The target is UPF0235 protein E3J66_05750.

Target sequence: MKIEVKVKPNSKTEEVSQEGDSLMVKVKQPPKEGRANQAVIRLLAQHFGVPQSQVTILSGLRNKNKIIEVLER

Starting nanobody (numbered sequentially, not by an antibody scheme): QLQLVESGGGLVQAGGSMRLSCAASRNVIIFLMGWHRQAPGKQRELVAKILVGSAEYADSVKGRFTISRDNTKNTVYLQMNSLKVEDTAVYYCAAWDFPTREEYWGQGTQVTVSS

Folding the sequences together gives this model.
Amino acid sequence: MKIEVKVKPNSKTEEVSQEGDSLMVKVKQPPKEGRANQAVIRLLAQHFGVPQSQVTILSGLRNKNKIIEVLER
Amino acid sequence: QLQLVESGGGLVQAGGSMRLSCAASRNVIIFLMGWHRQAPGKQRELVAKILVGSAEYADSVKGRFTISRDNTKNTVYLQMNSLKVEDTAVYYCAAWDFPTREEYWGQGTQVTVSS
Repeated sequence: MKIEVKVKPNSKTEEVSQEGDSLMVKVKQPPKEGRANQAVIRLLAQHFGVPQSQVTILSGLRNKNKIIEVLER
Repeated sequence: QLQLVESGGGLVQAGGSMRLSCAASRNVIIFLMGWHRQAPGKQRELVAKILVGSAEYADSVKGRFTISRDNTKNTVYLQMNSLKVEDTAVYYCAAWDFPTREEYWGQGTQVTVSS
């Protein structure tokens, strides 16, 4: 299932919350060298209670608006 | 652990509209929520599913049905427009739990579309 995610890098806190029709994901990491992207995957995996391998960034690798796939199986 | 109760079904004339509701016993934001239906003599089929605010639909209902949610009421809706006789079925609310891979089901609500 694909969802929309908005990322706030360089946050003082880590947070996953719903914002309208998408999730807001606050990460402490800067938006470079994939660090923010890996933190997004980790936080979303924790949020849904799944292994990180079931969470994939499909688009928006280099921007704050991402399409994320959460595998059902 | 999660209870789902459907309501809003009944008899409706072809071309009409109806809204189904699914009340959940707790917050369902982390669940993949869906509506399924089973017509007499047919297998149960997925109608629509929603995760967070993103929805997917069966081809047979695209443009006519809309799944939505109200997080403040722990409720998922199915708005059904331009109803057809072939939409006649028992409609079930379902929740998929990602970590346990368990499915939770409501008891169903009958929708009957008359010509």

All structures and effects on binding described here are computed predictions, not measurements.

Q: The binder's Val52 in CDR2 rests against target Ile3, Ser22 and Leu23, and its Arg101 in CDR3 against target Arg73. Does p.Val52Leu/p.Arg101Tyr leave the target bound more firmly than the starting design does?

A: No, less firmly in the prediction. The variant cannot be placed reliably, so its contacts are unknown and neither mutation can be blamed alone. The starting sequence remains the working design.

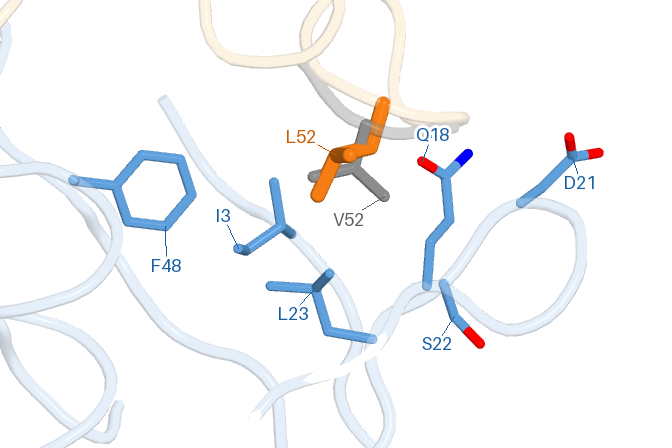
The p.Val52Leu site near target Ile3, Ser22 and Leu23, with the old side chain gray, the new one orange and target residues blue. Dashes in these pictures mark polar contacts in a single prediction; the discussion ignores those that don't recur across predictions.

Q: Is p.Val52Ile, replacing the same valine beside target Ile3, Ser22 and Leu23, an upgrade or a downgrade for binding?

A: Neither; it is a predicted sideways move and is not kept. Isoleucine retains those contacts and adds target Gln18 and Phe48, while binder Ile30 also reaches Phe48. Touching more residues apparently need not improve the fit.

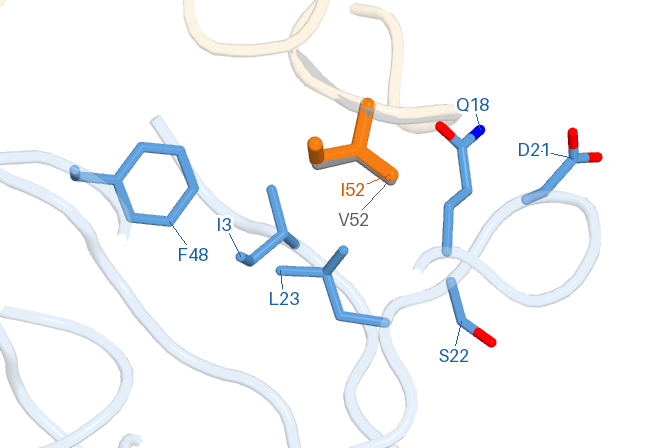
The p.Val52Ile site among target Ile3, Gln18, Ser22, Leu23 and Phe48.

Q: Binder Ile29 in CDR1 lies against target Gln18. True or false: compared with the working design, p.Ile29Lys changes binding very little.

A: False; predicted binding improves, and Lys29 joins the working design. The lysine only grazes Gln18, but binder Gly53 gains a backbone-to-backbone hydrogen bond with target Asp21. The benefit may be indirect, arising from how the neighboring loops settle.

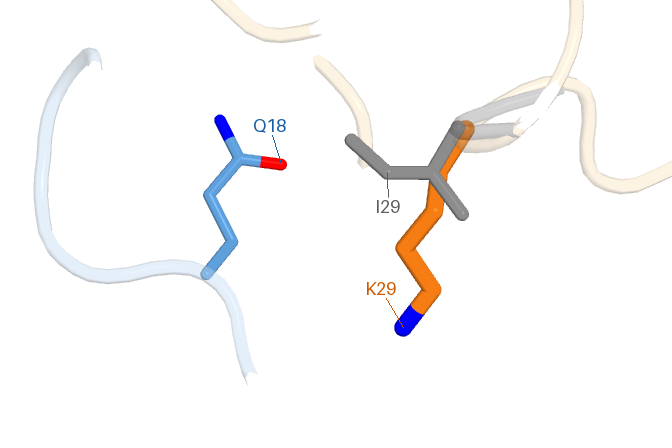
The p.Ile29Lys site beside target Gln18.

Q: Binder Ser54 in CDR2 contacts target Ile3. Does the p.Ser54Ile variant represent an improvement in binding?

A: No; modelled binding is neither better nor worse, so serine stays. Isoleucine spreads along the target strand over Lys2, Ile3 and Glu4. Binder Ile30 also gains target Phe48, and binder Phe98 gains target Leu71. Placing a greasy group by two charged residues may offset the extra packing.

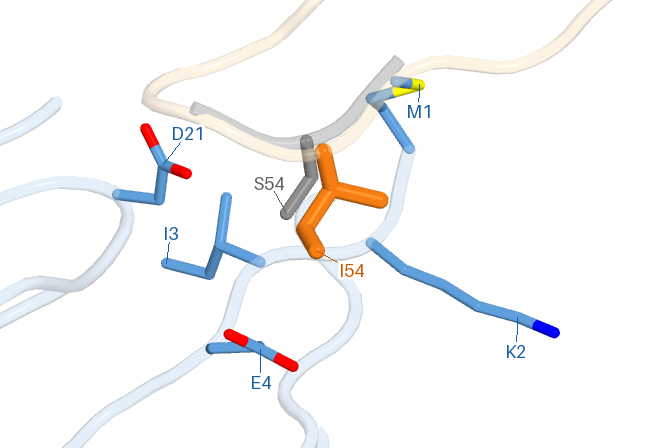
The p.Ser54Ile site along target Lys2, Ile3 and Glu4.

Q: Binder Ala55 in CDR2 just brushes target Met1. Does the p.Ala55Phe variant lose affinity?

A: Yes, predicted affinity is lost. The ring still scarcely reaches Met1, and the bond between binder Gly53 and target Asp21 disappears. The added bulk probably disturbs the loop without finding a partner.

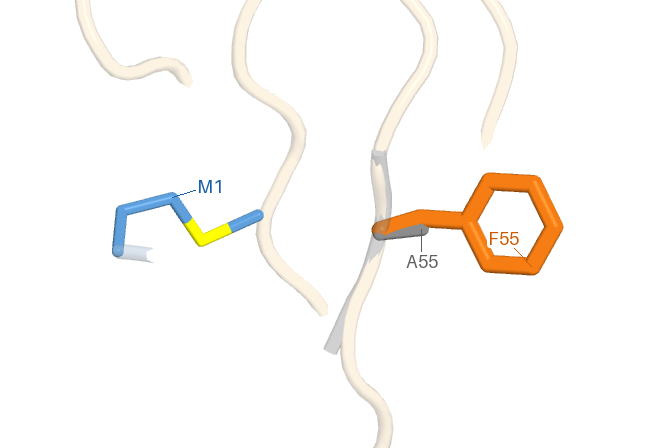
The p.Ala55Phe site near target Met1.

Q: I'm curious about p.Ser54Ala, which removes the hydroxyl from the binder serine touching target Ile3. Does it leave the target bound more firmly than the working design does?

A: No, less firmly, as computed. Alanine still touches Ile3, so the contacts do not explain the loss.

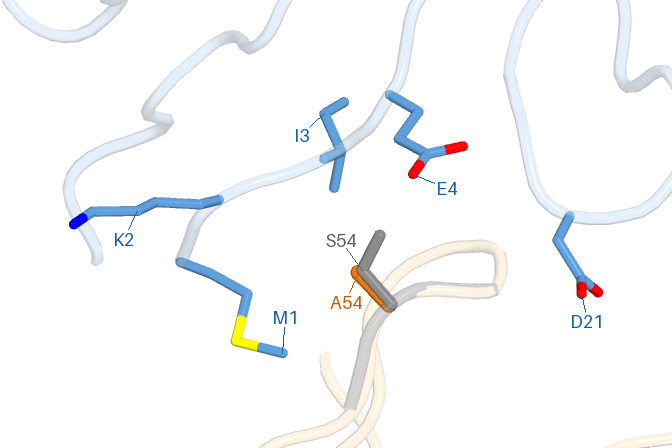
The p.Ser54Ala site beside target Lys2, Ile3 and Glu4.

Q: Binder Phe98 in CDR3 nestles among target Phe48, Val50, Val70 and Glu72. For binding, is p.Phe98Ala an upgrade or a downgrade?

A: A large predicted downgrade. No dependable bound arrangement emerges. A methyl group presumably cannot cover the mostly hydrophobic patch that the ring occupies.

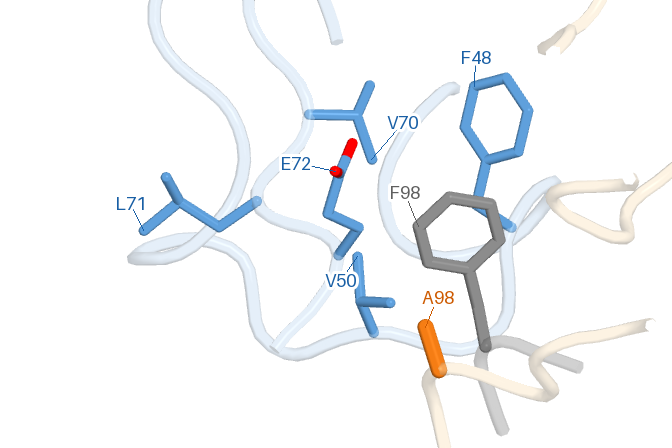
The p.Phe98Ala site among target Phe48, Val50, Val70 and Glu72.

Q: Binder Trp96 in CDR3 leans on target Glu72 and hydrogen-bonds to its backbone. True or false: p.Trp96Lys changes binding very little.

A: False; computed binding deteriorates. Lysine keeps the hydrogen bond but loses the packing. This suggests that the ring's broad surface is worth more here than a positive charge near the glutamate.

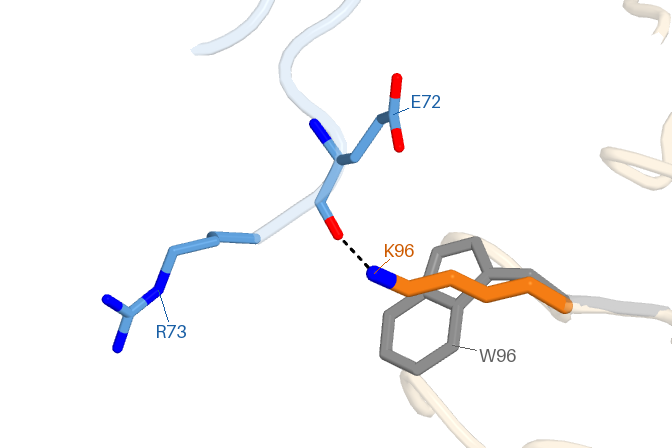
The p.Trp96Lys site beside target Glu72 and Arg73.

Q: Binder Phe98 covers target Phe48, Val50, Val70 and Glu72, while binder Arg101 touches target Arg73 and now hydrogen-bonds to target Gln54. Does p.Phe98Ser/p.Arg101Gly represent an improvement in binding?

A: No, a severe predicted regression. The binder's position becomes uncertain. Losing the ring, losing the arginine's contacts or loosening CDR3 with glycine could each contribute, and this variant cannot separate them.

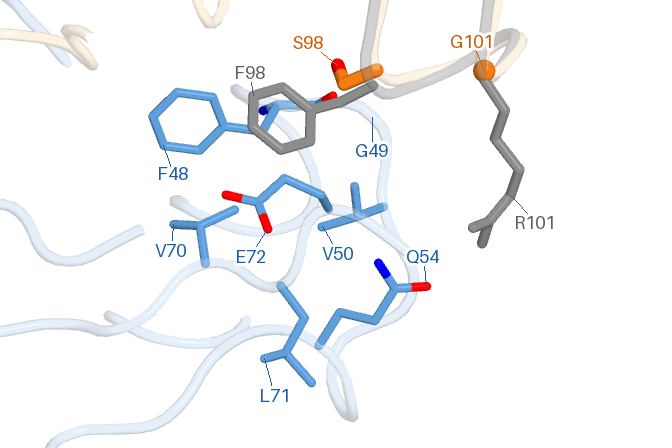
The p.Phe98Ser/p.Arg101Gly variant laid onto the earlier design's pose, with target Phe48, Val50, Gln54, Val70 and Glu72.

Q: The backbone of binder Gly53 in CDR2 hydrogen-bonds to that of target Asp21, a loop residue. Does the p.Gly53Met variant lose affinity?

A: Yes, affinity is expected to fall. Methionine rests on Asp21 in place of the hydrogen bond. Next door, binder Val52 gains target Phe48 but loses Ile3, Gln18 and Ser22, so a side chain here seems to push the loop out of its close fit.

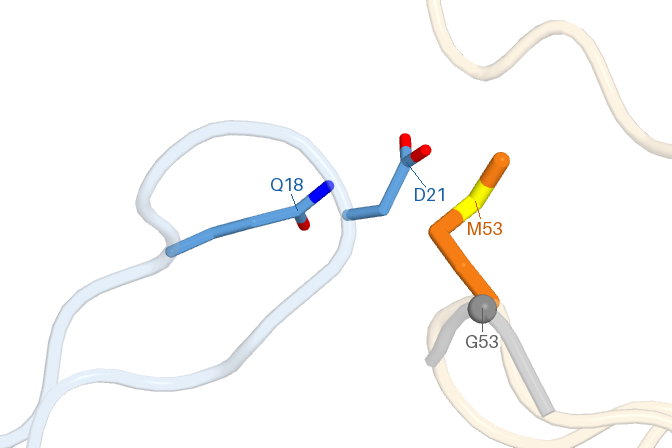
The p.Gly53Met site near target Gln18 and Asp21.

Q: With p.Gly53Ile, a branched residue replaces that same glycine bonded to target Asp21. Is the target held more firmly than by the working design?

A: No, far less firmly in the prediction. There is no trustworthy placement to inspect. Branching next to the backbone restricts its angles, which may rule out a turn that glycine makes easily.

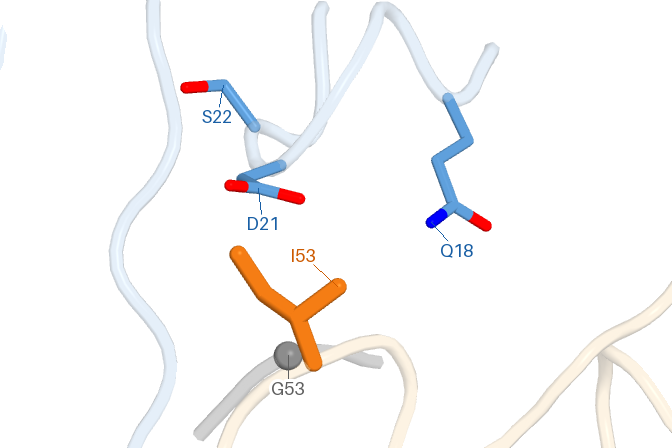
The p.Gly53Ile site near target Gln18, Asp21 and Ser22.

Q: Binder Trp96 offers target Glu72 both packing and a hydrogen bond. Is p.Trp96Thr an upgrade or a downgrade for binding?

A: A downgrade, as modelled. Threonine makes no consistent target contact, and binder Gly53 loses its bond to target Asp21. The side chain is probably too short to reach Glu72.

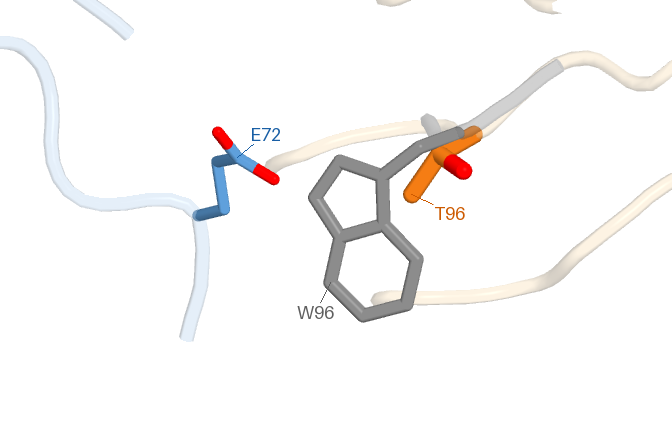
The p.Trp96Thr site beside target Glu72.

Q: In the working design, Val52 touches target Ile3, Gln18, Ser22 and Leu23. True or false: p.Val52Phe changes binding very little.

A: False; predicted binding deteriorates. The ring contacts target Gln18, Leu23 and Phe48, giving up Ile3 and Ser22. Binder Ser54 and Glu56 gain hydrogen bonds to the target backbone at Glu4 and Lys2, respectively, but binder Asn71 loses its bond to target Gln18, and binder Phe98 leaves target Val50. Accommodating the ring appears to cost more than the new bonds repay.

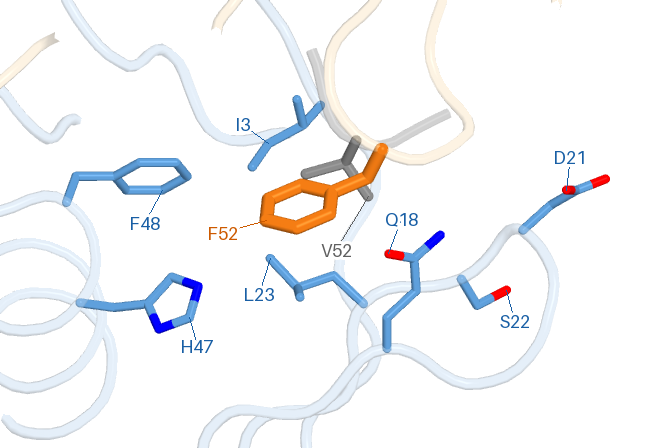
The p.Val52Phe site among target Ile3, Gln18, Ser22, Leu23 and Phe48.

Q: Binder Lys49 in CDR2 lies along target Met1 and forms a salt bridge with target Glu72. Does p.Lys49Ile represent an improvement in binding?

A: No, a large regression in computed binding. The complex cannot be modelled with confidence. Isoleucine is shorter and uncharged, so the missing salt bridge is a likely cause.

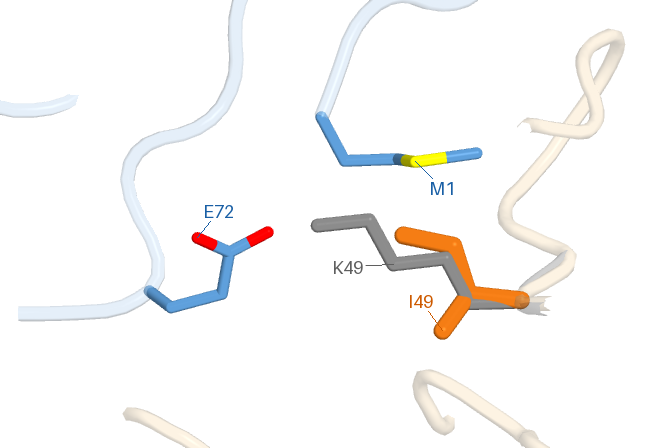
The p.Lys49Ile variant laid onto the earlier design's pose, with target Met1 and Glu72.

Q: On its own, p.Phe98Ser replaces the binder ring that meets target Phe48, Val50, Val70 and Glu72. Does this variant lose affinity?

A: Yes, predicted affinity drops sharply, with no reliable placement. This mutation is therefore enough for a large loss even with binder Arg101 intact. Like alanine, serine probably leaves the hydrophobic patch uncovered.

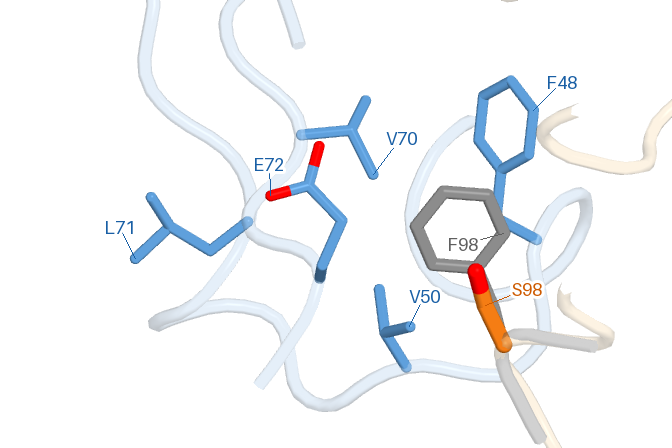
The p.Phe98Ser variant laid onto the earlier design's pose, with target Phe48, Val50, Val70 and Glu72.

Q: Binder Leu51 in CDR2 sits among target Met1, Ile3, Phe48 and Val70. I wonder, does p.Leu51Met leave the target bound more firmly?

A: No, much less firmly, as modelled, and the bound geometry is uncertain. Methionine is also hydrophobic and similar in size, so leucine's branched shape may be what this site needs.

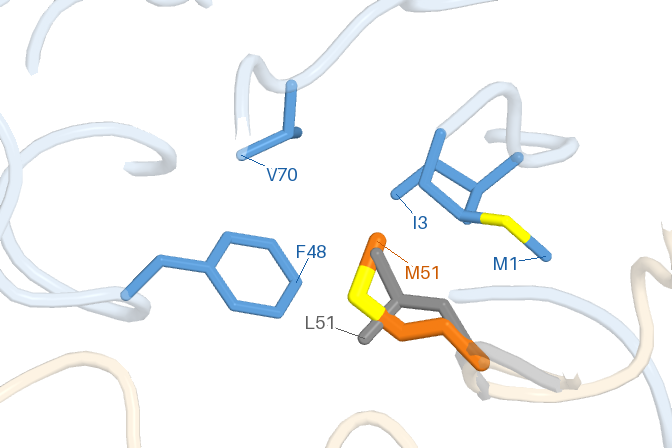
The p.Leu51Met site among target Met1, Ile3, Phe48 and Val70.

Q: Is p.Leu51Phe, which replaces the same leucine against target Met1, Ile3, Phe48 and Val70, an upgrade or a downgrade?

A: A steep downgrade in predicted binding. The ring keeps three of those partners but trades target Val70 for Leu23, and the binder shifts. Its Lys29 and Ile30 gain target Gln18, with Ile30 also reaching target Ser17. Meanwhile binder Leu32 and Lys49 lose target Met1, and Leu32 also loses target Glu72. The ring seems too bulky to fit without displacing its neighbors.

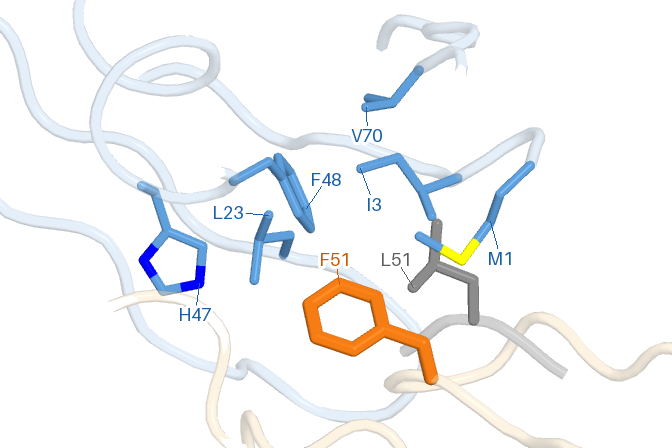
The p.Leu51Phe site among target Met1, Ile3, Leu23, Phe48 and Val70.

Q: Binder Ile30 in CDR1 touches His47 on a target helix. True or false: p.Ile30Asn changes binding very little.

A: False; modelled binding improves, and Asn30 joins Lys29 in the working design. Asparagine stays against His47 and adds a hydrogen bond to it. An amide likely suits the polar imidazole ring better than a hydrocarbon does.

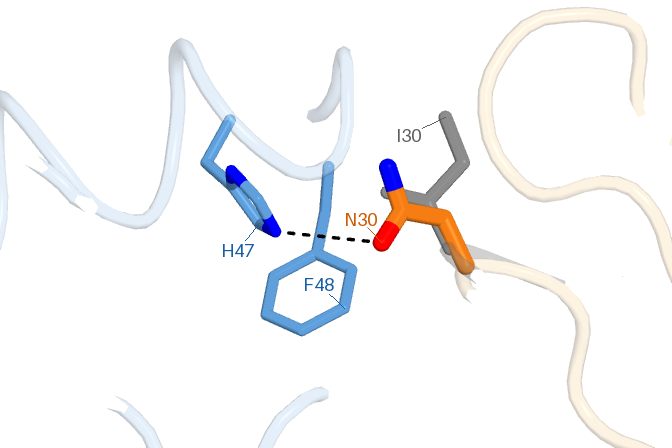
The p.Ile30Asn site beside target His47 and Phe48.

Q: Binder Val52 now contacts target Gln18, Ser22 and Leu23, while binder Trp96 rests on target Glu72 and bonds to its backbone. Does p.Val52Ile/p.Trp96Phe represent an improvement in binding?

A: Yes, a predicted improvement, and both mutations are kept. Ile52 touches target Gln18, Leu23 and Phe48, and Phe96 lies on Glu72 without the hydrogen bond. Binder Asn30 gains target Phe48, binder Ser54 bonds to the backbone of target Glu4, and binder Phe98 loses Glu72. Aromatic packing may thus matter more than the bond at position 96. Neither mutation can take sole credit, since p.Val52Ile was neutral in an earlier background and p.Trp96Phe is untested alone.

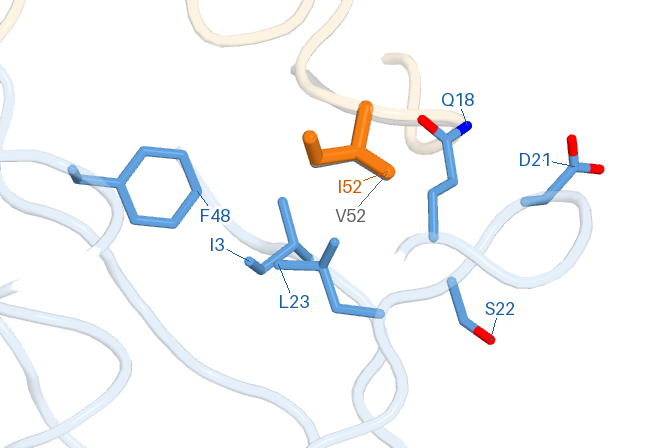
The p.Val52Ile site with target Gln18, Ser22, Leu23 and Phe48.

The best design overall carries p.Ile29Lys/p.Ile30Asn/p.Val52Ile/p.Trp96Phe. It is predicted to bind far better than the starting nanobody, with a confidently modelled interface.

Final sequence: QLQLVESGGGLVQAGGSMRLSCAASRNVKNFLMGWHRQAPGKQRELVAKILIGSAEYADSVKGRFTISRDNTKNTVYLQMNSLKVEDTAVYYCAAFDFPTREEYWGQGTQVTVSS

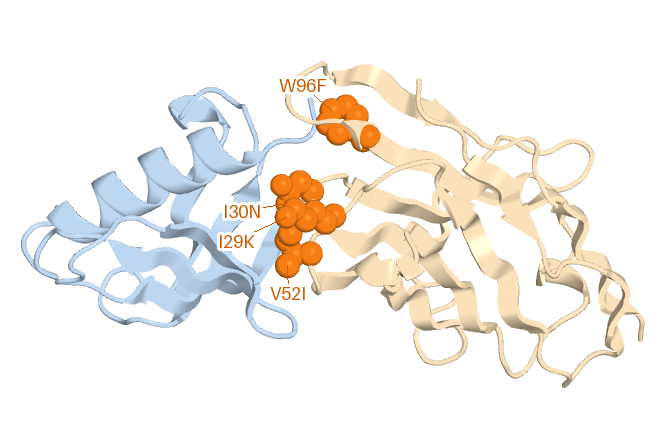
The whole final complex, with the target pale blue, the binder pale orange and side chains that differ from the start as orange spheres.

The predictions favor a binder that covers the target's hydrophobic surface of Met1, Ile3, Phe48, Val50 and Val70 with leucine at 51 and phenylalanine at 98, and pairs lysine at 49 with target Glu72. Glycine is preferred at binder position 53, perhaps for its size and flexibility, since its bond to target Asp21 is not among the final contacts.

Around this core, they favor an aromatic ring at binder position 96 against target Glu72, a hydrogen-bonding asparagine at 30 facing target His47, and valine or isoleucine at 52. Lysine is preferred to isoleucine at 29 despite little direct contact, and position 54 accepts serine or isoleucine.

They argue against small residues at binder position 98, methionine or phenylalanine at 51, an uncharged replacement such as isoleucine at 49, and lysine or threonine at 96. Elsewhere in CDR2, they disfavor alanine at 54, bulky side chains at 53, and phenylalanine at 52 or 55.